The target was a bacterial HIRAN domain-containing protein.

Target sequence: MIFYFSIVIIMKYLHFLHCNVAGFSFAEGIFIFEQLKIGADLELVYEPENPYDTHAIAVYFKKTKIGYIPRSDNKEISKLLEAGYGDILVAKINRVSPEEHPENQIGIVVFLKTKSKK

Starting minibinder sequence: MSKLERRVRKAAKQLKDQGKTPEEAGEIVAYVIAEEDTPESREMAEEVLEEYYPEVRFTIKEN

In silico complex, binder last:
């Protein structure tokens, strides 16, 4: 008879969006690719003075910018960050596909922290 | 095999190869399925995790 351990995983955040990291082809994430692992924490930084998109949201792994939230997904996040609610956002790597085109190599998921008492 | 299942399998393999504990792997796989969080995707994720951690029974629950 095999002894089994049981564990319970509770999904504690509310899913907000998921996307590829845009511009990974031109950012510095390629130099630290081996550090970009599923589950790694990311920081989202609003760049209102970005010359290409005033809603631009930079994606950082530690101190390295690895790209941006795609234009198609960035408006709601930029509003939250502009309004000062960045502390409710949780961003994590949820896919690493080194065999794909660089624009499709890093997938991320963004969650909202909940204030739920139930 | 669905696209999500392939991603879960790749993730579970990488986490096992990295020496992640079953608890760490379960939490991280939950992030992978979060974009399509259904009873079906949770059950699939549990089964895949058990292939890589055969001594563990996983249960993934919504918050």
């Amino acid at each position: 008879m095999i002894f089994y351990f049981s564990i319970v995983i509770i999904m504690k955040y509310l899913h907000f969006l998921h996307c590829n990291v845009a511009g990974f082809s031109f950012a510095e994430g390629i130099f630290i690719f081996e550090q970009l692992k599923i589950g790694a924490d990311l920081e989202l930084v609003y760049e209102p003075e970005n010359p290409y998109d005033t809603h631009a949201i930079a994606v950082y792994f530690k101190k390295t910018k690895i790209g941006y939230i795609p234009r198609s997904d960035n408006k709601e996040i930029s509003k939250l960050l502009e309004a000062g609610y960045g502390d409710i956002l949780v961003a994590k790597i949820n896919r690493v596909s080194p065999e794909e085109h660089p624009e499709n190599q890093i997938g991320i998921v963004v969650f909202l922290k909940t204030k739920s008492k139930k | 095999m669905s696209k999500l299942e392939r991603r879960v399998r790749k993730a579970a393999k990488q986490l096992k190869d990295q020496g992640k504990t079953p608890e760490e792997a379960g939490e991280i796989v939950a992030y992978v399925i979060a974009e399509e969080d259904t009873p079906e995707s949770r059950e699939m994720a549990e089964e895949v995790l058990e292939e890589y951690y055969p001594e563990v029974r996983f249960t993934i629950k919504e918050n």

Every structure and binding outcome here was predicted by computer rather than measured.

We began with Tyr31→Gln in the binder's second helix, where the tyrosine lay against the target's Gly39, Lys92 and Phe111. This mutation was expected to leave affinity about the same, so the starting design stayed. Glutamine kept Lys92 and Phe111 but let go of Gly39. Elsewhere, binder Ala34 reached target His15, and binder Asn63 lost its hydrogen bonds to the target's backbone. The aromatic ring seemed dispensable.

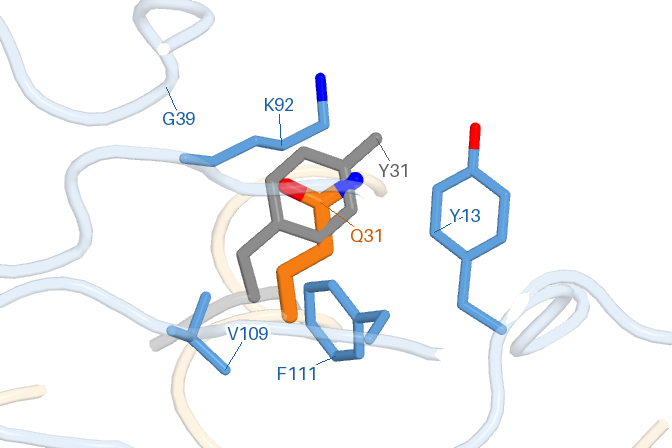
Tyr31→Gln beside target Gly39, Lys92 and Phe111, with the old side chain in gray, the new one in orange and target residues in blue. Only one of the repeated predictions is pictured each time, with dashes for its possible hydrogen bonds; only those that persist from model to model count as bonds in the text.

Next came Glu55→Trp, at a binder loop residue whose backbone hydrogen-bonded to that of target Phe5. Predicted affinity hardly moved, and we kept the glutamate. Tryptophan preserved the backbone bond and also rested on the target's Ile2 and Phe5, but that extra hydrophobic contact apparently counted for little.

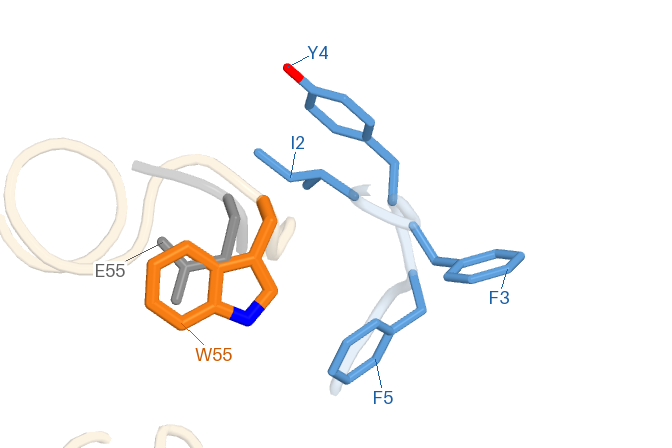
Glu55→Trp near target Ile2, Phe3, Tyr4 and Phe5.

Back in the second helix, Ala34→Leu enlarged a side chain that sat against target Phe111. This variant was expected to reduce affinity and was set aside. Leucine reached the target's Met11 and His15 as well as Phe111, while binder Asn63 lost its hydrogen bond to the backbone of target Lys12. Perhaps the added bulk crowded a space that alanine already fitted.

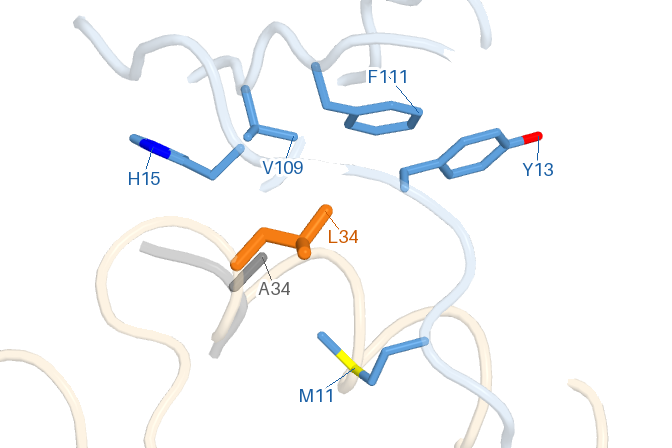
Ala34→Leu among target Met11, His15 and Phe111.

We then moved to the binder's strand with Val56→Ser, replacing a valine that leaned on target Ile7. The mutation was expected to enhance affinity, and this became the best design so far. Serine only grazed the target's Phe5 and Ile7, so the contacts did not explain the gain. Possibly a smaller, polar residue let the paired binder and target strands settle more comfortably.

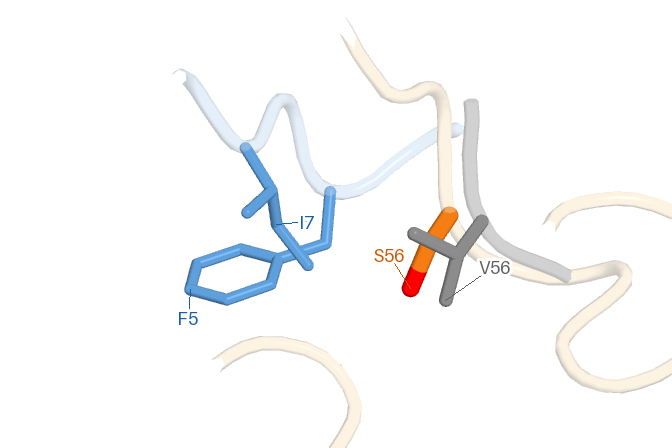
Val56→Ser next to target Phe5 and Ile7.

With Ser56 in place, we tried Tyr31→Ile. In this design the tyrosine touched the target's Lys92 and Phe111. No real change in affinity was expected, and tyrosine stayed. Isoleucine met target Lys92 and Asn94, while binder Val32 gained contact with target Ile38 and binder Ile28 lost target Gly39. Those trades may simply have balanced out.

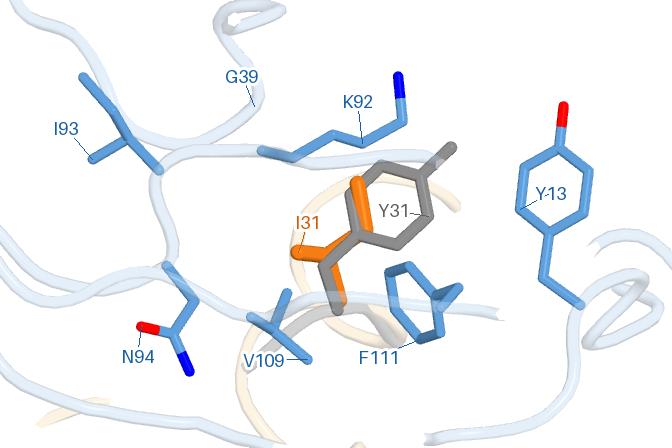
Tyr31→Ile with target Lys92, Asn94 and Phe111.

At the same position, Tyr31→Arg put a long, positively charged side chain where the ring met target Lys92 and Phe111. It was expected to reduce affinity sharply, and we left it behind. The complex could not be modelled with confidence, so there were no reliable new contacts to read. Repulsion from target Lys92 was a plausible cause, since uncharged glutamine and isoleucine had both been tolerated.

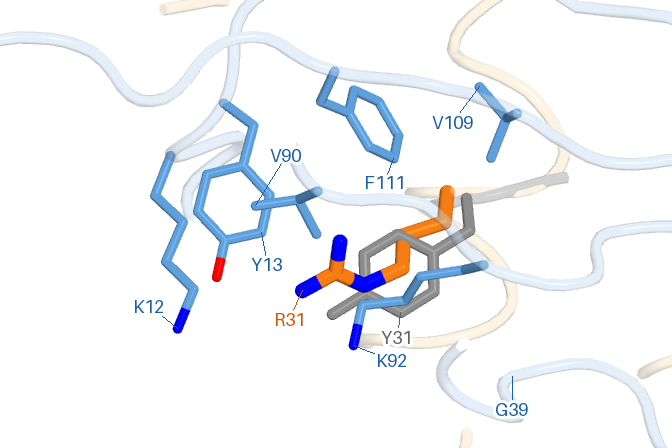
Tyr31→Arg, laid onto the earlier design's pose, near target Gly39, Lys92 and Phe111.

One helical turn along, Glu35→Gln removed the charge from a residue that touched target His18 and hydrogen-bonded to target Asn94. Expected affinity held steady, so the glutamate remained. Glutamine lay against the target's His15 and His18 without the Asn94 bond. In the binder's first helix, Arg7 lost a bond to Asn94's backbone, but Gln14 gained one to the backbone of target Val96, and Gln18 met target Lys37. The negative charge did not appear essential.

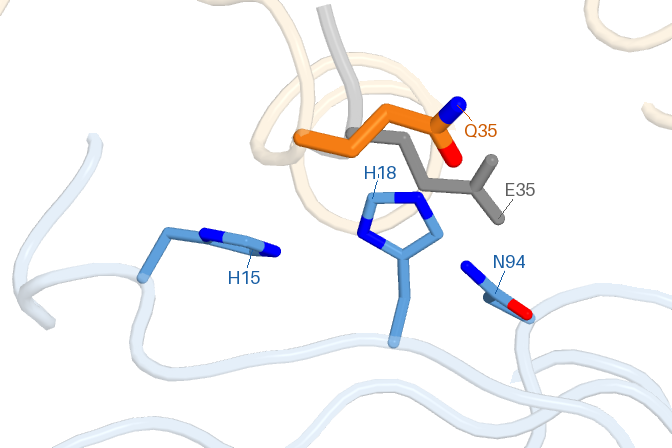
Glu35→Gln beside target His15, His18 and Asn94.

At the binder's C-terminus, Asn63→Gln lengthened a residue that rested on the target's Ile10 and Lys12 and paired backbones with its Met11. The prediction was for much the same affinity, and the mutation was not kept. Glutamine still touched Ile10 and Lys12, but exchanged the Met11 bond for one to target Thr114, probably an even swap. Binder Tyr31 also regained target Gly39.

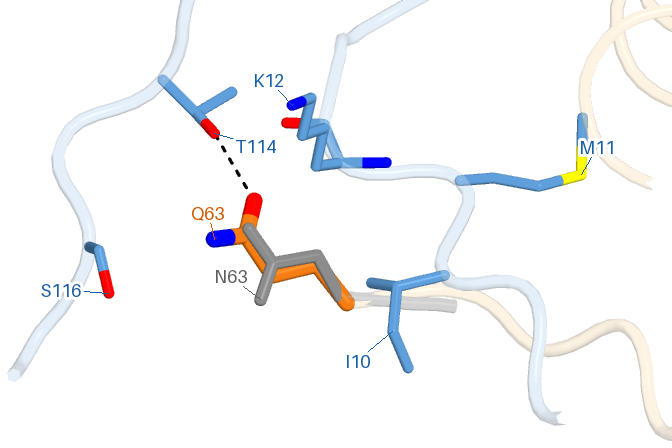
Asn63→Gln near target Ile10, Met11, Lys12 and Thr114.

Next door, Glu62→Asp shortened a strand residue that only brushed the target's Ile10 and Met11. This variant was expected to enhance affinity, so Asp62 joined Ser56 in the best design so far. Aspartate touched those residues just as lightly, although binder Tyr31 again picked up target Gly39. That contact had also appeared in the previous variant without benefit, so the reason remained unclear.

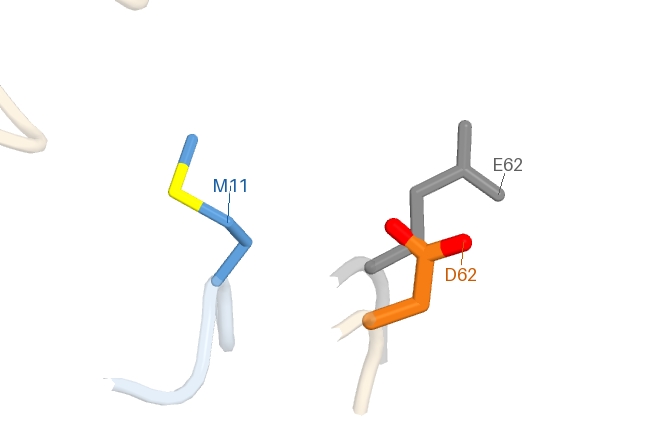
Glu62→Asp alongside target Met11.

From there we made Lys61→Arg. The lysine lay on target Val8, and its backbone bonded to the target's Ile9 and Met11. Affinity was expected to be essentially unchanged, and we stayed with lysine. Arginine held all those contacts and added target Ile10, which suggested that the backbone pairing mattered more than the choice of basic side chain.

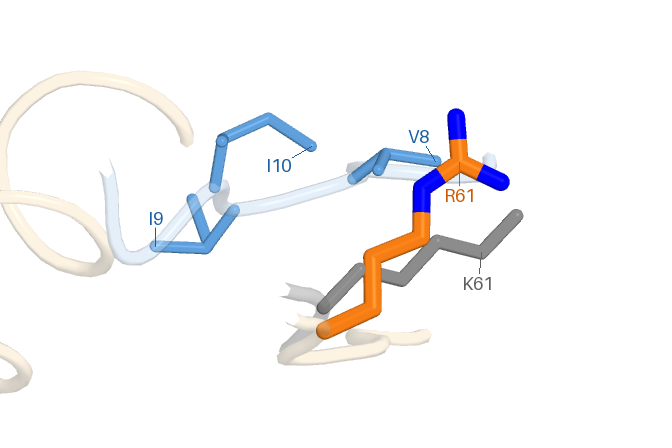
Lys61→Arg across from target Val8, Ile9 and Ile10.

Arg57→Lys made the opposite exchange on the same strand. This arginine both touched and hydrogen-bonded to target Tyr4, while pairing backbones with the target's Phe5 and Ile7. It made little difference to predicted affinity, so arginine was retained. Lysine kept everything except the hydrogen bond to Tyr4, which therefore seemed to contribute little.

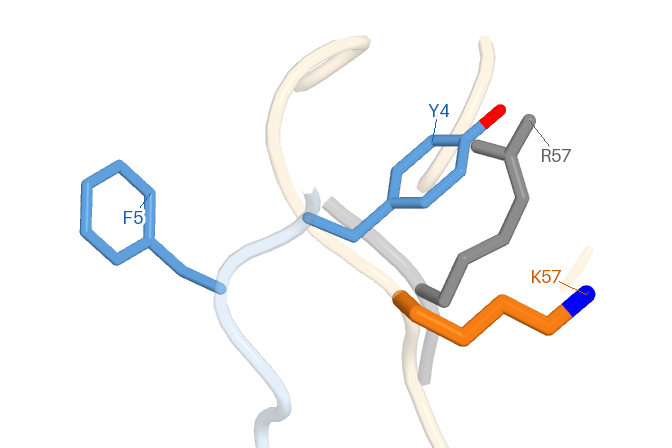
Arg57→Lys beside target Tyr4 and Phe5.

Returning to the second helix, Gly26→Phe placed an aromatic ring where glycine had scarcely reached target Ile9. A large reduction in affinity was expected, and the variant was dropped. Phenylalanine pressed against the target's Ile7, Val8 and Ile9, so it had plenty of contact. The likely trouble was room: so large a ring may have wedged the helix away from the target's strand.

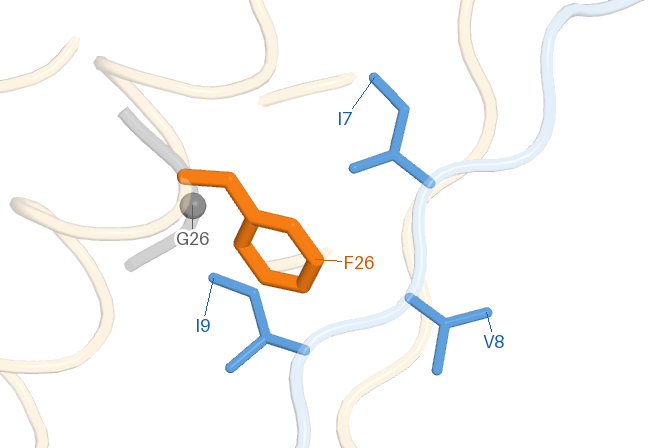
Gly26→Phe against target Ile7, Val8 and Ile9.

Val32→Asn brought a polar amide into the same helix, at a site in light contact with the target's Ile38 and Asn94. This mutation was expected to reduce affinity greatly, so valine stayed. Asparagine settled against Asn94 and bonded to its backbone. Meanwhile, binder Glu35 switched its hydrogen bond from Asn94 to target His18, and binder Tyr31 lost target Gly39. The new bonds may not have repaid the cost of stripping water from an amide at a hydrophobic site.

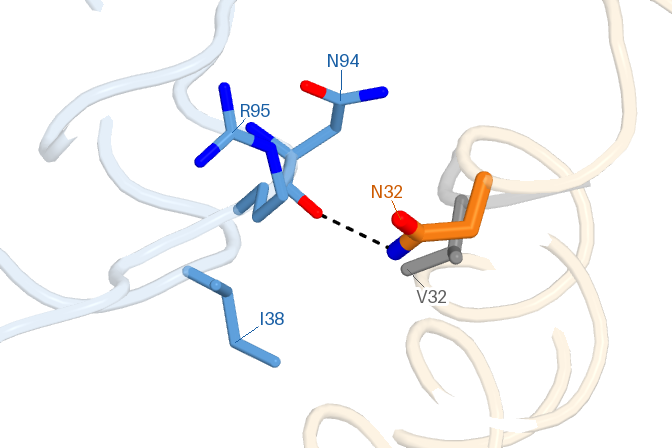
Val32→Asn near target Ile38, Asn94 and Arg95.

Then came Ile28→Gly, which removed a side chain of the second helix that rested on the target's loop at Ile38 and Gly39. The variant was expected to enhance affinity markedly, and it became the best design so far. Glycine itself only skimmed Ile38, but the binder's Leu15 and Val32 now closed on that residue, and binder Lys61 reached target Ile10. The isoleucine had perhaps acted as a spacer, holding the surrounding surfaces apart.

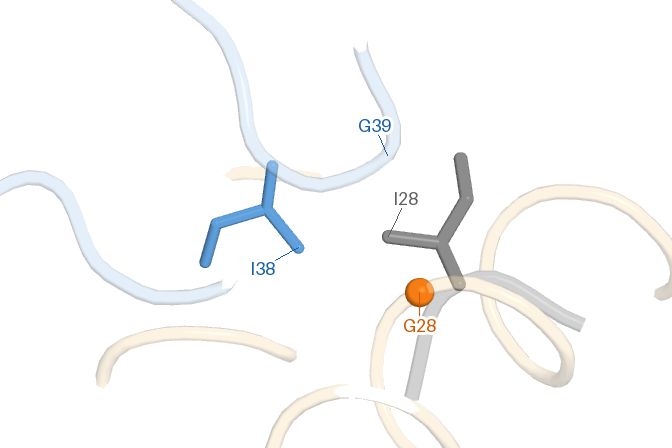
Ile28→Gly facing target Ile38 and Gly39.

Carrying Gly28 forward, we tried Gly26→Ala, at the glycine that just brushed target Ile9. Affinity was expected neither to rise nor to fall appreciably, and glycine was kept. Alanine's methyl group sat against Ile9. Taken with the phenylalanine variant, this suggested room for a small side chain but not for a ring.

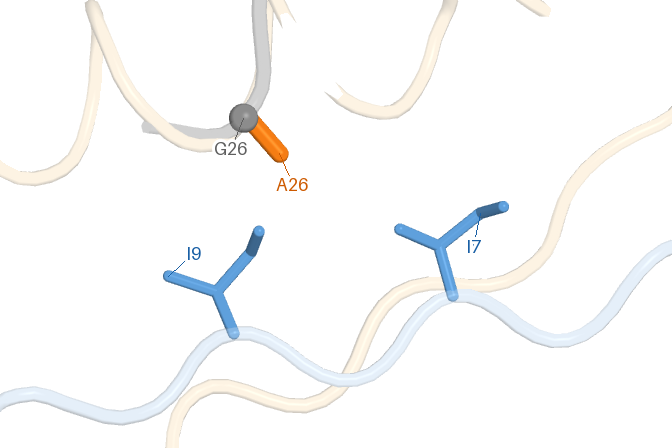
Gly26→Ala next to target Ile7 and Ile9.

On the binder's strand, Thr59→His changed a residue whose backbone paired with the target's Ile7 and Ile9. Predicted affinity stayed level, so threonine remained. Histidine preserved the pairing and added a hydrogen bond to target Ser6, while binder Lys61 lost target Ile10. Once again, the backbone seemed to be doing most of the work.

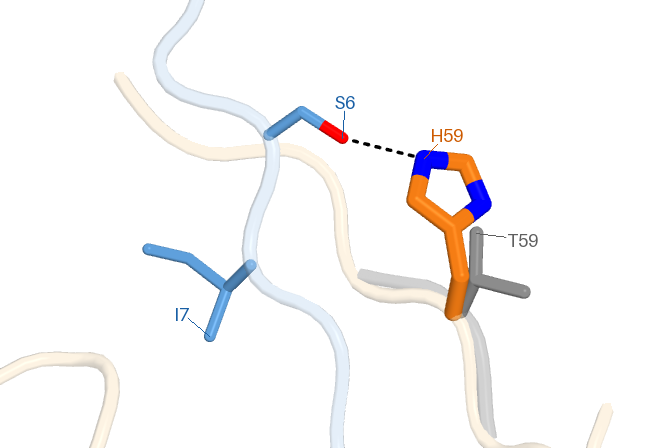
Thr59→His beside target Ser6 and Ile7.

The best design overall therefore carried Val56→Ser, Glu62→Asp and Ile28→Gly. Together these mutations were expected to enhance affinity greatly over the start, and the interface was modelled with confidence.

Its sequence was: MSKLERRVRKAAKQLKDQGKTPEEAGEGVAYVIAEEDTPESREMAEEVLEEYYPESRFTIKDN

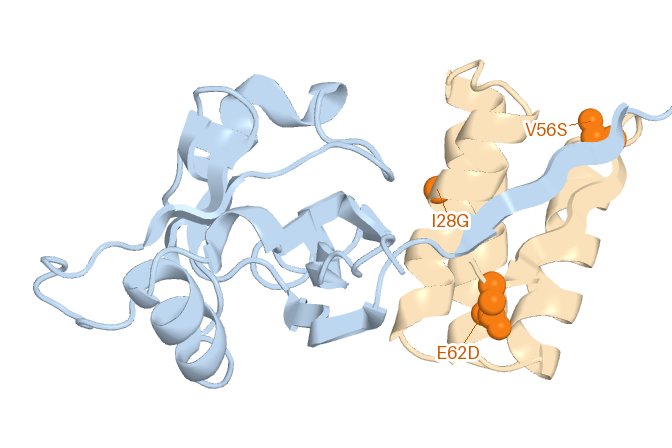
The whole final complex, with the target in pale blue, the binder in pale orange and the mutated positions 28, 56 and 62 as orange spheres.

So what did this target want from a binder? The predictions favored a strand running alongside the target's Phe5 to Met11, held by backbone hydrogen bonds from binder positions 55, 57, 59 and 61. Those positions accepted the other side chains we tried, without predicted gain. Nearby, serine was preferred to valine at 56 and aspartate to glutamate at 62, for reasons the contacts left open.

On the helices, the predictions favored a close fit with small residues: glycine at 28, glycine or alanine at 26, and alanine at 34. Hydrophobic Leu15 and Val32 covered target Ile38, an uncharged residue at 31 lay on target Lys92, and either glutamate or glutamine at 35 met target His18. Binder Lys10 formed a salt bridge with target Glu99, though no variant tested it. What the predictions advised against was bulk at 26 or 34, a polar amide at 32, and a positive charge at 31 beside the target's lysine.